The target is a thioredoxin family protein from Thermodesulfobacteriota.

Target sequence: MKIEVLGSGCKKCEELYENTKTALFELQKDIILEKISDVNYIAKMGVFMTPALVINGNVVSVGKSLSKDEIKTKILEYSKNE

Starting nanobody, numbered sequentially along the chain: QVQLVESGGGLVRPGGSLRLSCAASGSTSDIYAMGWYRQAPGKQRELVARIFELGSTNYADSVKGRFTISRDNAKNAVYLQMNSLKPEDTAVYYCNARAYVGGTVEYWGQGTQVTVSS

Computed backbone of the complex, before any changes:
Amino acid sequence: MKIEVLGSGCKKCEELYENTKTALFELQKDIILEKISDVNYIAKMGVFMTPALVINGNVVSVGKSLSKDEIKTKILEYSKNE
Amino acid sequence: QVQLVESGGGLVRPGGSLRLSCAASGSTSDIYAMGWYRQAPGKQRELVARIFELGSTNYADSVKGRFTISRDNAKNAVYLQMNSLKPEDTAVYYCNARAYVGGTVEYWGQGTQVTVSS
Repeated sequence: MKIEVLGSGCKKCEELYENTKTALFELQKDIILEKISDVNYIAKMGVFMTPALVINGNVVSVGKSLSKDEIKTKILEYSKNE
Repeated sequence: QVQLVESGGGLVRPGGSLRLSCAASGSTSDIYAMGWYRQAPGKQRELVARIFELGSTNYADSVKGRFTISRDNAKNAVYLQMNSLKPEDTAVYYCNARAYVGGTVEYWGQGTQVTVSS
């Protein structure tokens, strides 16, 4: 499983990243995290407002910082579909 | 940066035991998991055991019940107790650490040889 946090340099971007780190730390799973700031990559993903949370290539949130618990819920939903 | 130093490898007869140690130094606070991989000649490197910061463990099916991963109270070192060793356990064993620093970062030790032979 791979998690991508799209966007950096804004308050919501940093909040989403930190909340994602905390969620992943608490899940105790072998999950790869990437923090992506490349605007060309972000646009190619169809994302026009940062931050965004991407789980296994699926954009699951755009333009907001999710709480750690919301992020855990999203991750567990996508883990079941594997 | 994190440096990992393994020790405890060697030559042992089938059915014997070894205890591997890995000491982590440097910027260790962002480490969320440490573990052991192994690579035998002509094979791909495979996960042997992993321990997470909050205590969860994962084992390869081939070592379950024989190997136990643990760590010290300071979380600066991990240990692999290897019991009932078999010739197929022969490999170079690598310590691995994973951290979240702007994303997932991996650190690797130099490896320690474990040889199980008559």

Every structure and outcome described here is a computed prediction, and no binding has been measured.

## Trial 1: R50K+R98M

In the starting design, the first incumbent, binder Arg50 in CDR2 and Arg98 in CDR3 both form salt bridges with target Asp30. R50K+R98M ranks far worse. The variant has no reliable placement on the target. Lysine keeps a positive charge whereas methionine does not, so lost charge pairing is a plausible cause, although neither change is isolated.

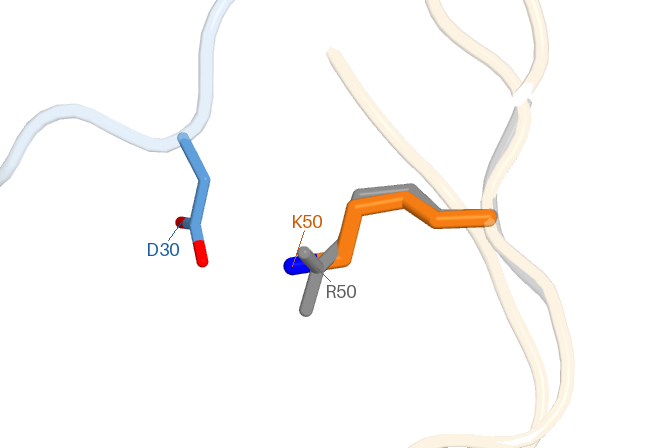
R50K beside target Asp30, overlaid on the incumbent's pose, with the old side chain gray, the new one orange and the target blue. The close-ups each come from a single predicted structure, whose polar contacts are dashed; some don't hold up in repeat predictions, and the text doesn't count them.

## Trial 2: G102D+E106Q

G102D+E106Q alters CDR3, where the backbone of Gly102 hydrogen bonds to target Tyr17 and Glu106 makes no lasting contact. The ranking is about the same, and the incumbent stays. Asp102 only grazes target Tyr17 and Lys35, while Gln106 remains unengaged, which suggests that the hydrogen bond is dispensable here.

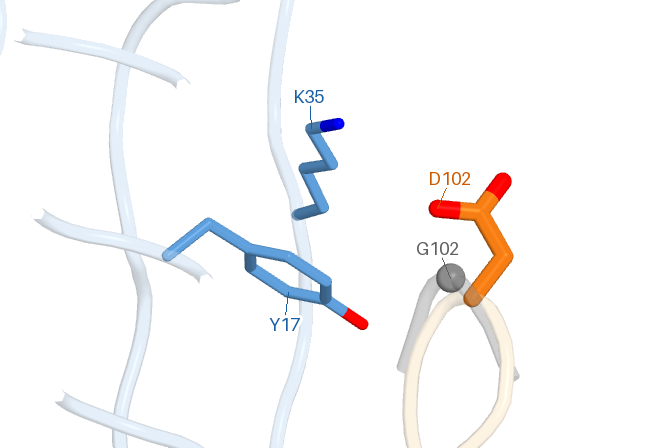
G102D with target Tyr17 and Lys35.

## Trial 3: E53R+R98M

Binder Glu53, in CDR2, rests against target Phe25, and Arg98 pairs with target Asp30. With E53R+R98M, the design ranks far worse. No dependable complex emerges. The change shared with trial 1 casts suspicion on removing the Arg98 salt bridge.

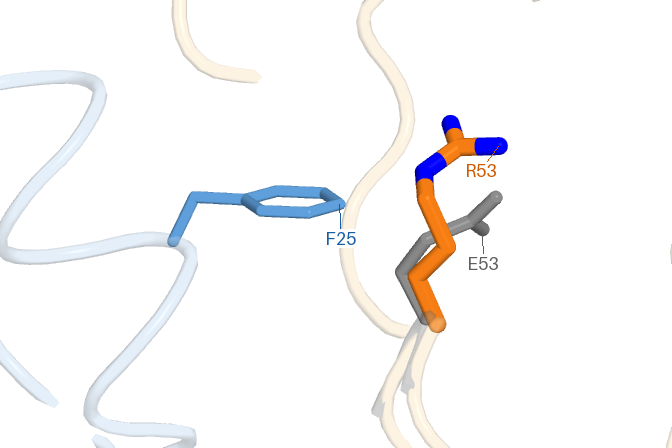
E53R near target Phe25, overlaid on the incumbent's pose.

## Trial 4: L54F+Y100K

L54F+Y100K replaces Leu54, which contacts target Phe25 and Gln28, and Tyr100, which lies against target Lys21, Leu24 and Leu33 and hydrogen bonds to the backbone of Ile31. The result ranks far worse. Its binding mode is uncertain. Lysine would plausibly cover the leucines poorly and repel target Lys21, but the bulkier Phe54 may also contribute.

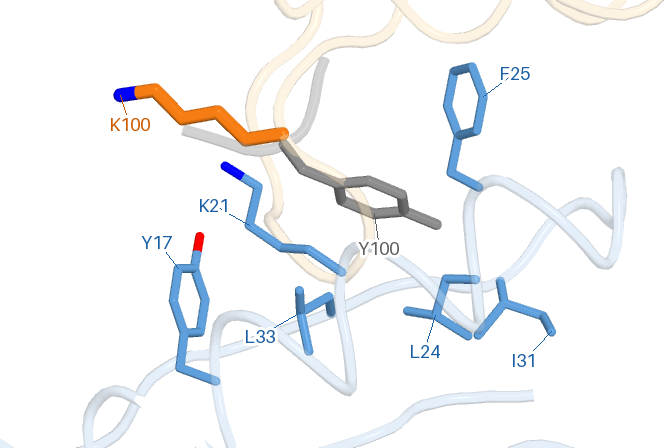
Y100K on the incumbent's pose, among target Lys21, Leu24, Ile31 and Leu33.

## Trial 5: G55D+E106Q

The backbone of Gly55 in CDR2 hydrogen bonds to target Gln28, while Glu106 has no steady partner. G55D+E106Q ranks far worse and cannot be placed with confidence. Because E106Q is tolerated in trial 2, G55D is the likelier cause, perhaps because the loop needs the conformational freedom of glycine.

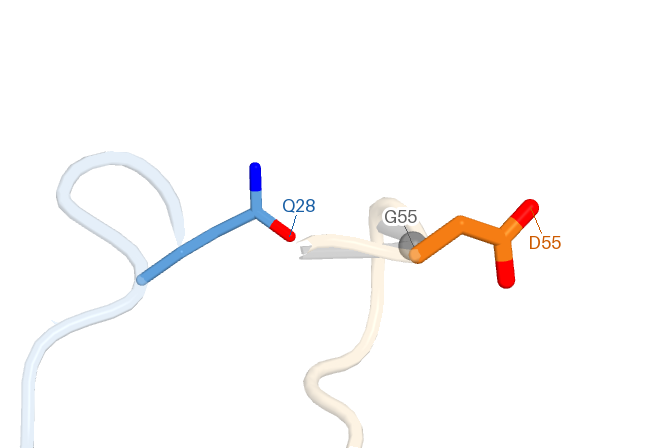
G55D beside target Gln28, superimposed on the incumbent's pose.

## Trial 6: F52W+G102I

F52W+G102I enlarges both Phe52, which sits against target Gln28 and Lys29, and Gly102, the partner of target Tyr17. This pair ranks far worse, leaving no trustworthy contacts to inspect. The indole may fit the target loop badly, or the branched isoleucine may constrain CDR3.

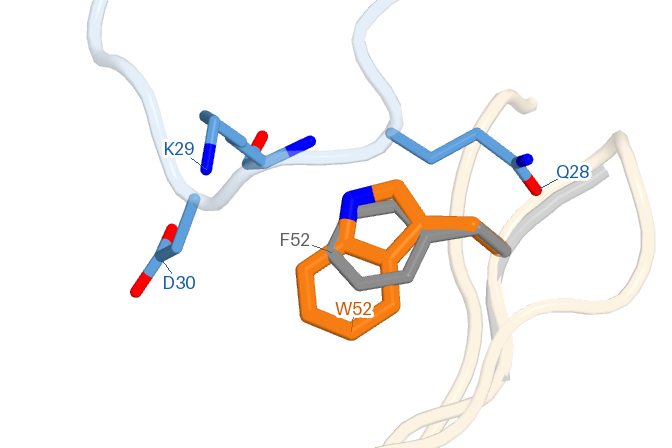
F52W on the incumbent's pose, with target Gln28, Lys29 and Asp30.

## Trial 7: R98Y+T104W

Binder Arg98 pairs with target Asp30, while Thr104 touches target Ile32 and hydrogen bonds to the backbone of Leu33. Making both aromatic, as R98Y+T104W, gives a design that ranks far worse. Its position is unresolved. Tyrosine cannot supply the salt bridge, and tryptophan may crowd the target strand, so either could be responsible.

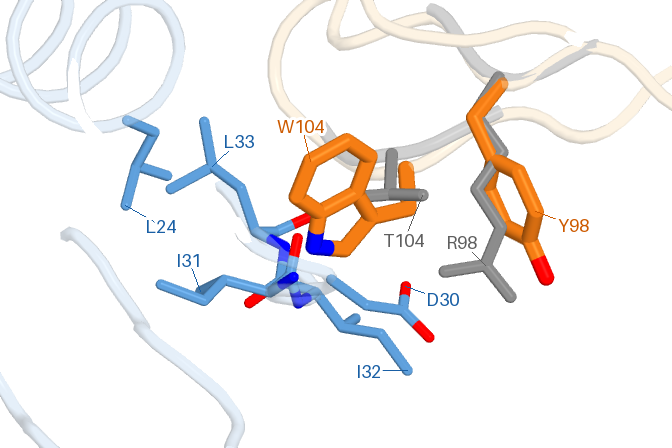
R98Y+T104W on the incumbent's pose, near target Asp30, Ile32 and Leu33.

## Trial 8: Y32W+T104F

Y32W+T104F changes Tyr32 in CDR1, which leans on target Phe25, and Thr104, which lies along target Ile32 and Leu33. The variant ranks far worse, with no settled arrangement. As in trial 7, a ring replaces the small hydroxyl-bearing threonine and may disrupt backbone pairing, though an effect of Trp32 cannot be excluded.

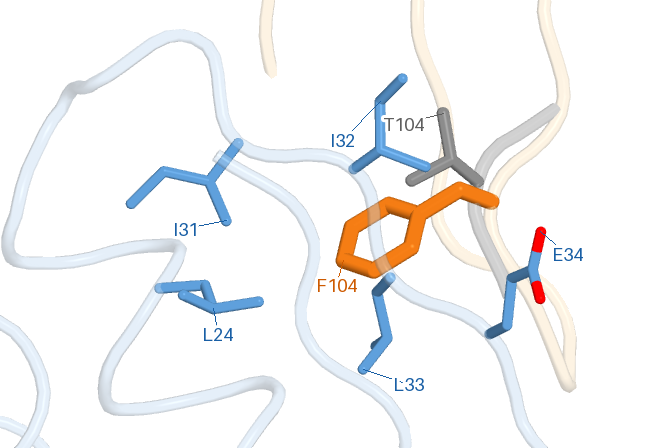
T104F beside target Ile32, Leu33 and Glu34, overlaid on the incumbent's pose.

## Trial 9: F52L+G102M

Binder Phe52 meets target Gln28 and Lys29, and Gly102 bonds to target Tyr17. After F52L+G102M, the design ranks far worse and lacks a credible docked structure. Leucine gives up a flat aromatic face that may suit this target loop, while methionine may be hard to accommodate in CDR3.

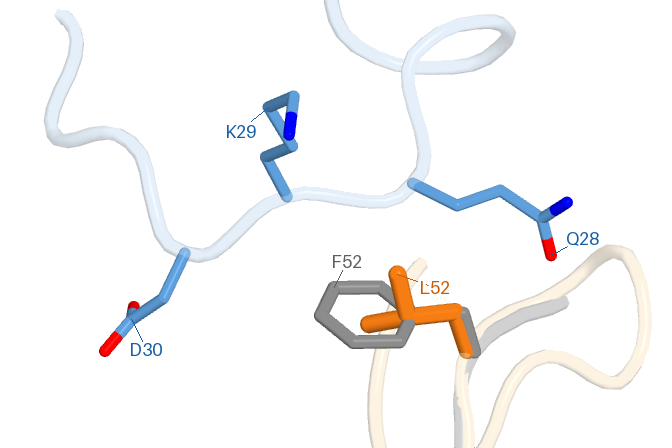
F52L on the incumbent's pose, facing target Gln28, Lys29 and Asp30.

## Trial 10: F52Y+G55Q

F52Y+G55Q acts around target Gln28, which contacts the Phe52 ring and hydrogen bonds with the Gly55 backbone. The combination ranks far worse. No reliable interface is predicted. A need for glycine at position 55 would agree with trial 5, but the added tyrosine hydroxyl could also interfere.

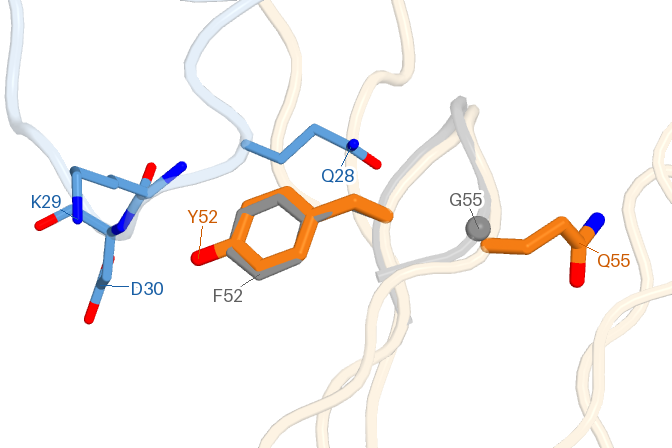
F52Y+G55Q with target Gln28, Lys29 and Asp30, superimposed on the incumbent's pose.

## Trial 11: F52L+T104S

F52L+T104S trims Phe52, next to target Gln28 and Lys29, and Thr104, next to target Ile32 and Leu33. It ranks far worse, and its placement is uncertain. Serine keeps the hydroxyl but lacks the methyl group, so either change could cost nonpolar contact; the recurrence of F52L suggests that the ring matters.

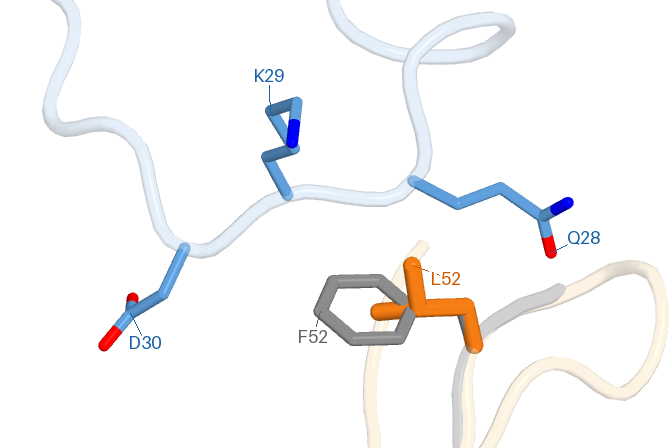
F52L near target Gln28, Lys29 and Asp30, laid over the incumbent's pose.

## Trial 12: E53R+T57I

Within CDR2, Glu53 rests on target Phe25 and Thr57 has no persistent contact. E53R+T57I ranks better and becomes the incumbent. Arg53 still lies against Phe25, and Ile57 remains unengaged. Elsewhere, binder Tyr32 gains a hydrogen bond to target Asp30, and Tyr100 reaches Phe25 as Leu54 loses it.

Arginine may suit an aromatic neighbor better than glutamate does, or isoleucine may steady the loop, and the two effects cannot be separated. The tolerance of Arg53 also points toward R98M as the difficulty in trial 3.

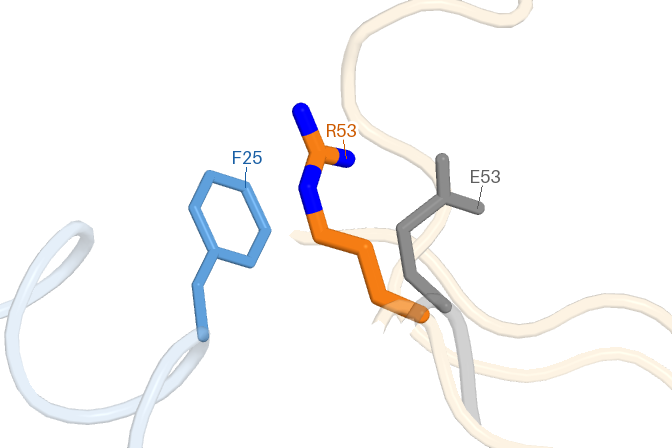
E53R beside target Phe25.

## Trial 13: G102T+G103I

In the new incumbent, Gly102 hydrogen bonds to target Tyr17, and Gly103 only brushes target Leu33, Glu34 and Lys35. G102T+G103I ranks far worse. Yet Thr102 pairs its backbone with that of target Lys35, Ile103 contacts Glu34, and the backbone of binder Val101 takes over the bond to Tyr17. These contacts do not explain the result; strain from adjacent branched residues is one possibility.

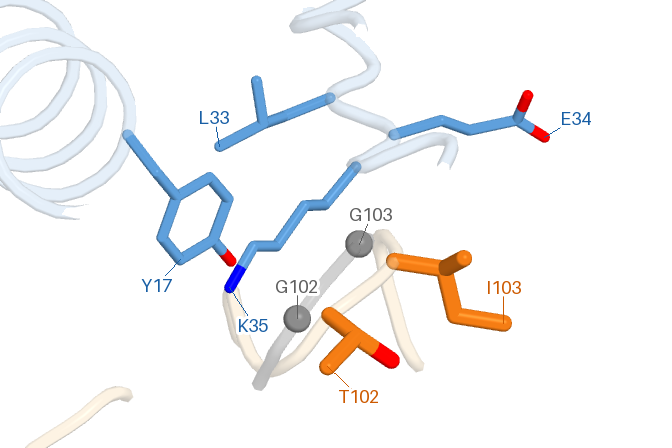
G102T+G103I with target Tyr17, Leu33, Glu34 and Lys35.

## Trial 14: R50K+S56K

R50K+S56K replaces Arg50, which touches and forms a salt bridge with target Asp30, and Ser56, which lies against target Gln28 and hydrogen bonds to it through backbone and side chain. The design ranks better, and both changes are carried forward.

Lys50 preserves the salt bridge, while Lys56 retains the packing and backbone bond but not the side-chain bond. No new contact accounts for the gain, although extra positive charge near the acidic Asp30 may help. Since Lys50 is acceptable here, R98M again looks the likelier liability in trial 1.

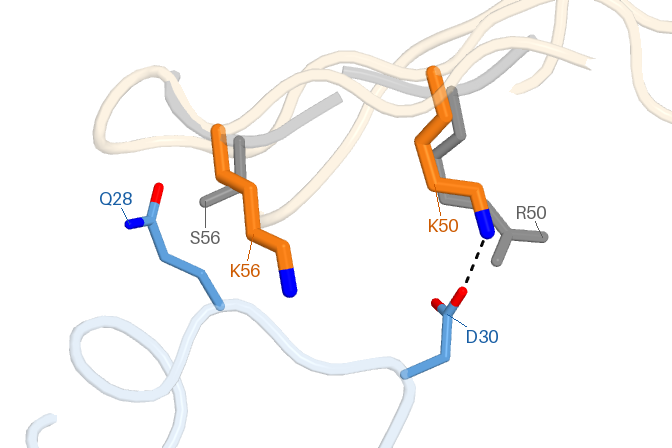
R50K+S56K with target Gln28 and Asp30.

## Trial 15: L54A+G103V

Binder Leu54 now contacts target Glu26 and Gln28, with a backbone hydrogen bond to the latter, and Gly103 skims target Leu33 to Lys35. L54A+G103V ranks better, replacing the incumbent. Ala54 keeps only the packing against Gln28, and Val103 scarcely reaches Leu33 and Glu34, but binder Gly102 gains a backbone hydrogen bond with the backbone of target Lys35.

Extended strand pairing could help, although trial 13 shows that this bond is insufficient by itself. A branched residue at 103 may work when Gly102 stays flexible, or the smaller Ala54 may ease the fit of CDR2.

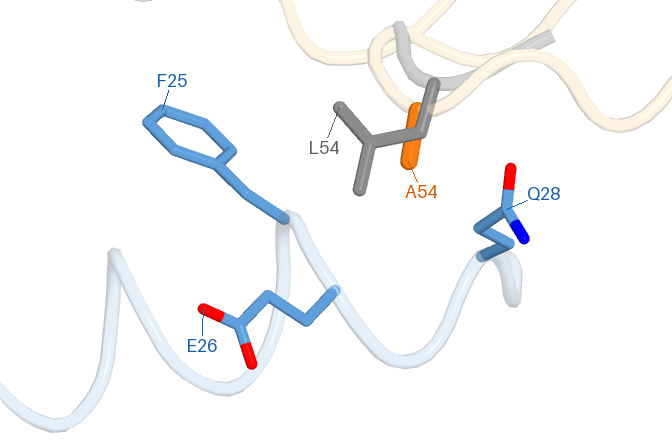
L54A near target Phe25, Glu26 and Gln28.

## Trial 16: D30W+G102M

The binder's own Asp30, in CDR1, forms a salt bridge with target Lys21, and Gly102 bonds through its backbone to target Tyr17 and Lys35. D30W+G102M ranks far worse. The model gives no confident account of the complex. Losing the charge pair may be costly, as may methionine at 102, which also appears in trial 9.

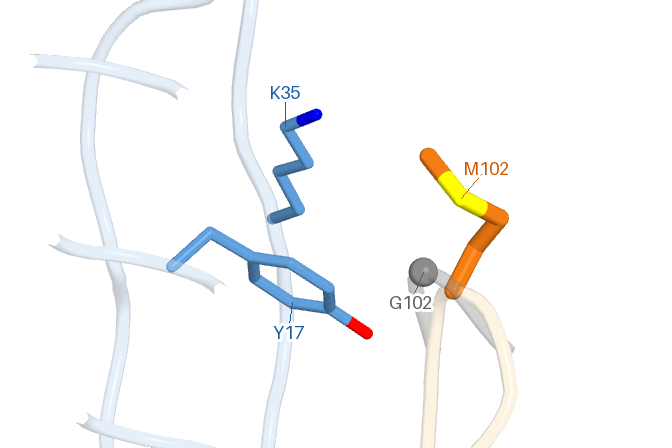
G102M with target Tyr17 and Lys35.

## Trial 17: R53P+T104I

R53P+T104I removes Arg53 from beside target Phe25 and Thr104 from beside target Ile32 and Leu33. Against the incumbent it ranks far worse, without a well-defined binding mode. Proline may distort CDR2, and isoleucine, though branched like threonine, has no hydroxyl to offer the target backbone.

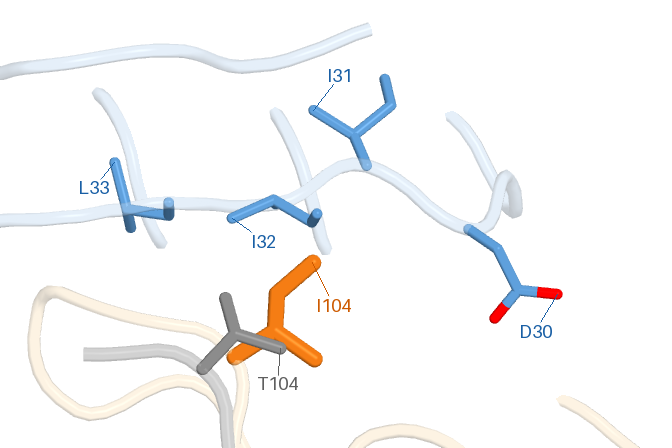
T104I on the incumbent's pose, beside target Asp30, Ile31, Ile32 and Leu33.

## Trial 18: S29N+R53S

Target Phe25 is lightly touched by Ser29 in CDR1 and more fully covered by Arg53. S29N+R53S ranks worse, so the incumbent stands. Both Asn29 and Ser53 make only glancing contact with the ring, suggesting that serine is too short to replace the packing of arginine.

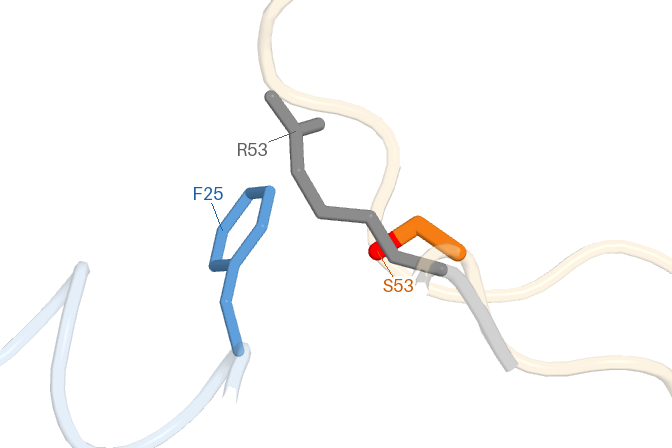
R53S beside target Phe25.

## The final design and the target's preferences

The best design is the incumbent from trial 15, which carries R50K+E53R+L54A+S56K+T57I+G103V. It ranks far better than the start, and its interface is predicted with confidence.

Final sequence: QVQLVESGGGLVRPGGSLRLSCAASGSTSDIYAMGWYRQAPGKQRELVAKIFRAGKINYADSVKGRFTISRDNAKNAVYLQMNSLKPEDTAVYYCNARAYVGVTVEYWGQGTQVTVSS

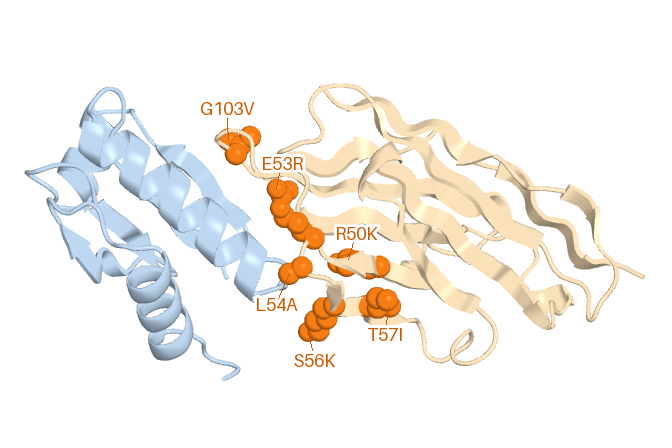
The whole final complex, with the target pale blue, the binder pale orange and side chains that differ from the start as orange spheres.

The predictions favor a binder that surrounds the target loop from Gln28 to Asp30. Positive side chains at binder positions 50 and 98 pair with the aspartate, Tyr32 hydrogen bonds to it, Phe52 lies along the loop, and the backbones of Gly55 and Lys56 engage Gln28, beside a small Ala54. On the target helix, they favor aromatic Tyr100 across Lys21, Leu24 and Phe25, a long side chain such as Arg53 against Phe25, and an acidic binder residue 30 opposite Lys21. Along the target strand, Thr104 and Gly102 provide backbone pairing with Leu33 and Lys35.

Because all changes come in pairs, preferences at single positions remain inferences. With that limit, the predictions argue against neutralizing Arg98, replacing Phe52, Gly55, Tyr100 or Thr104, shortening Arg53, or placing a bulky hydrophobic or branched side chain at binder position 102.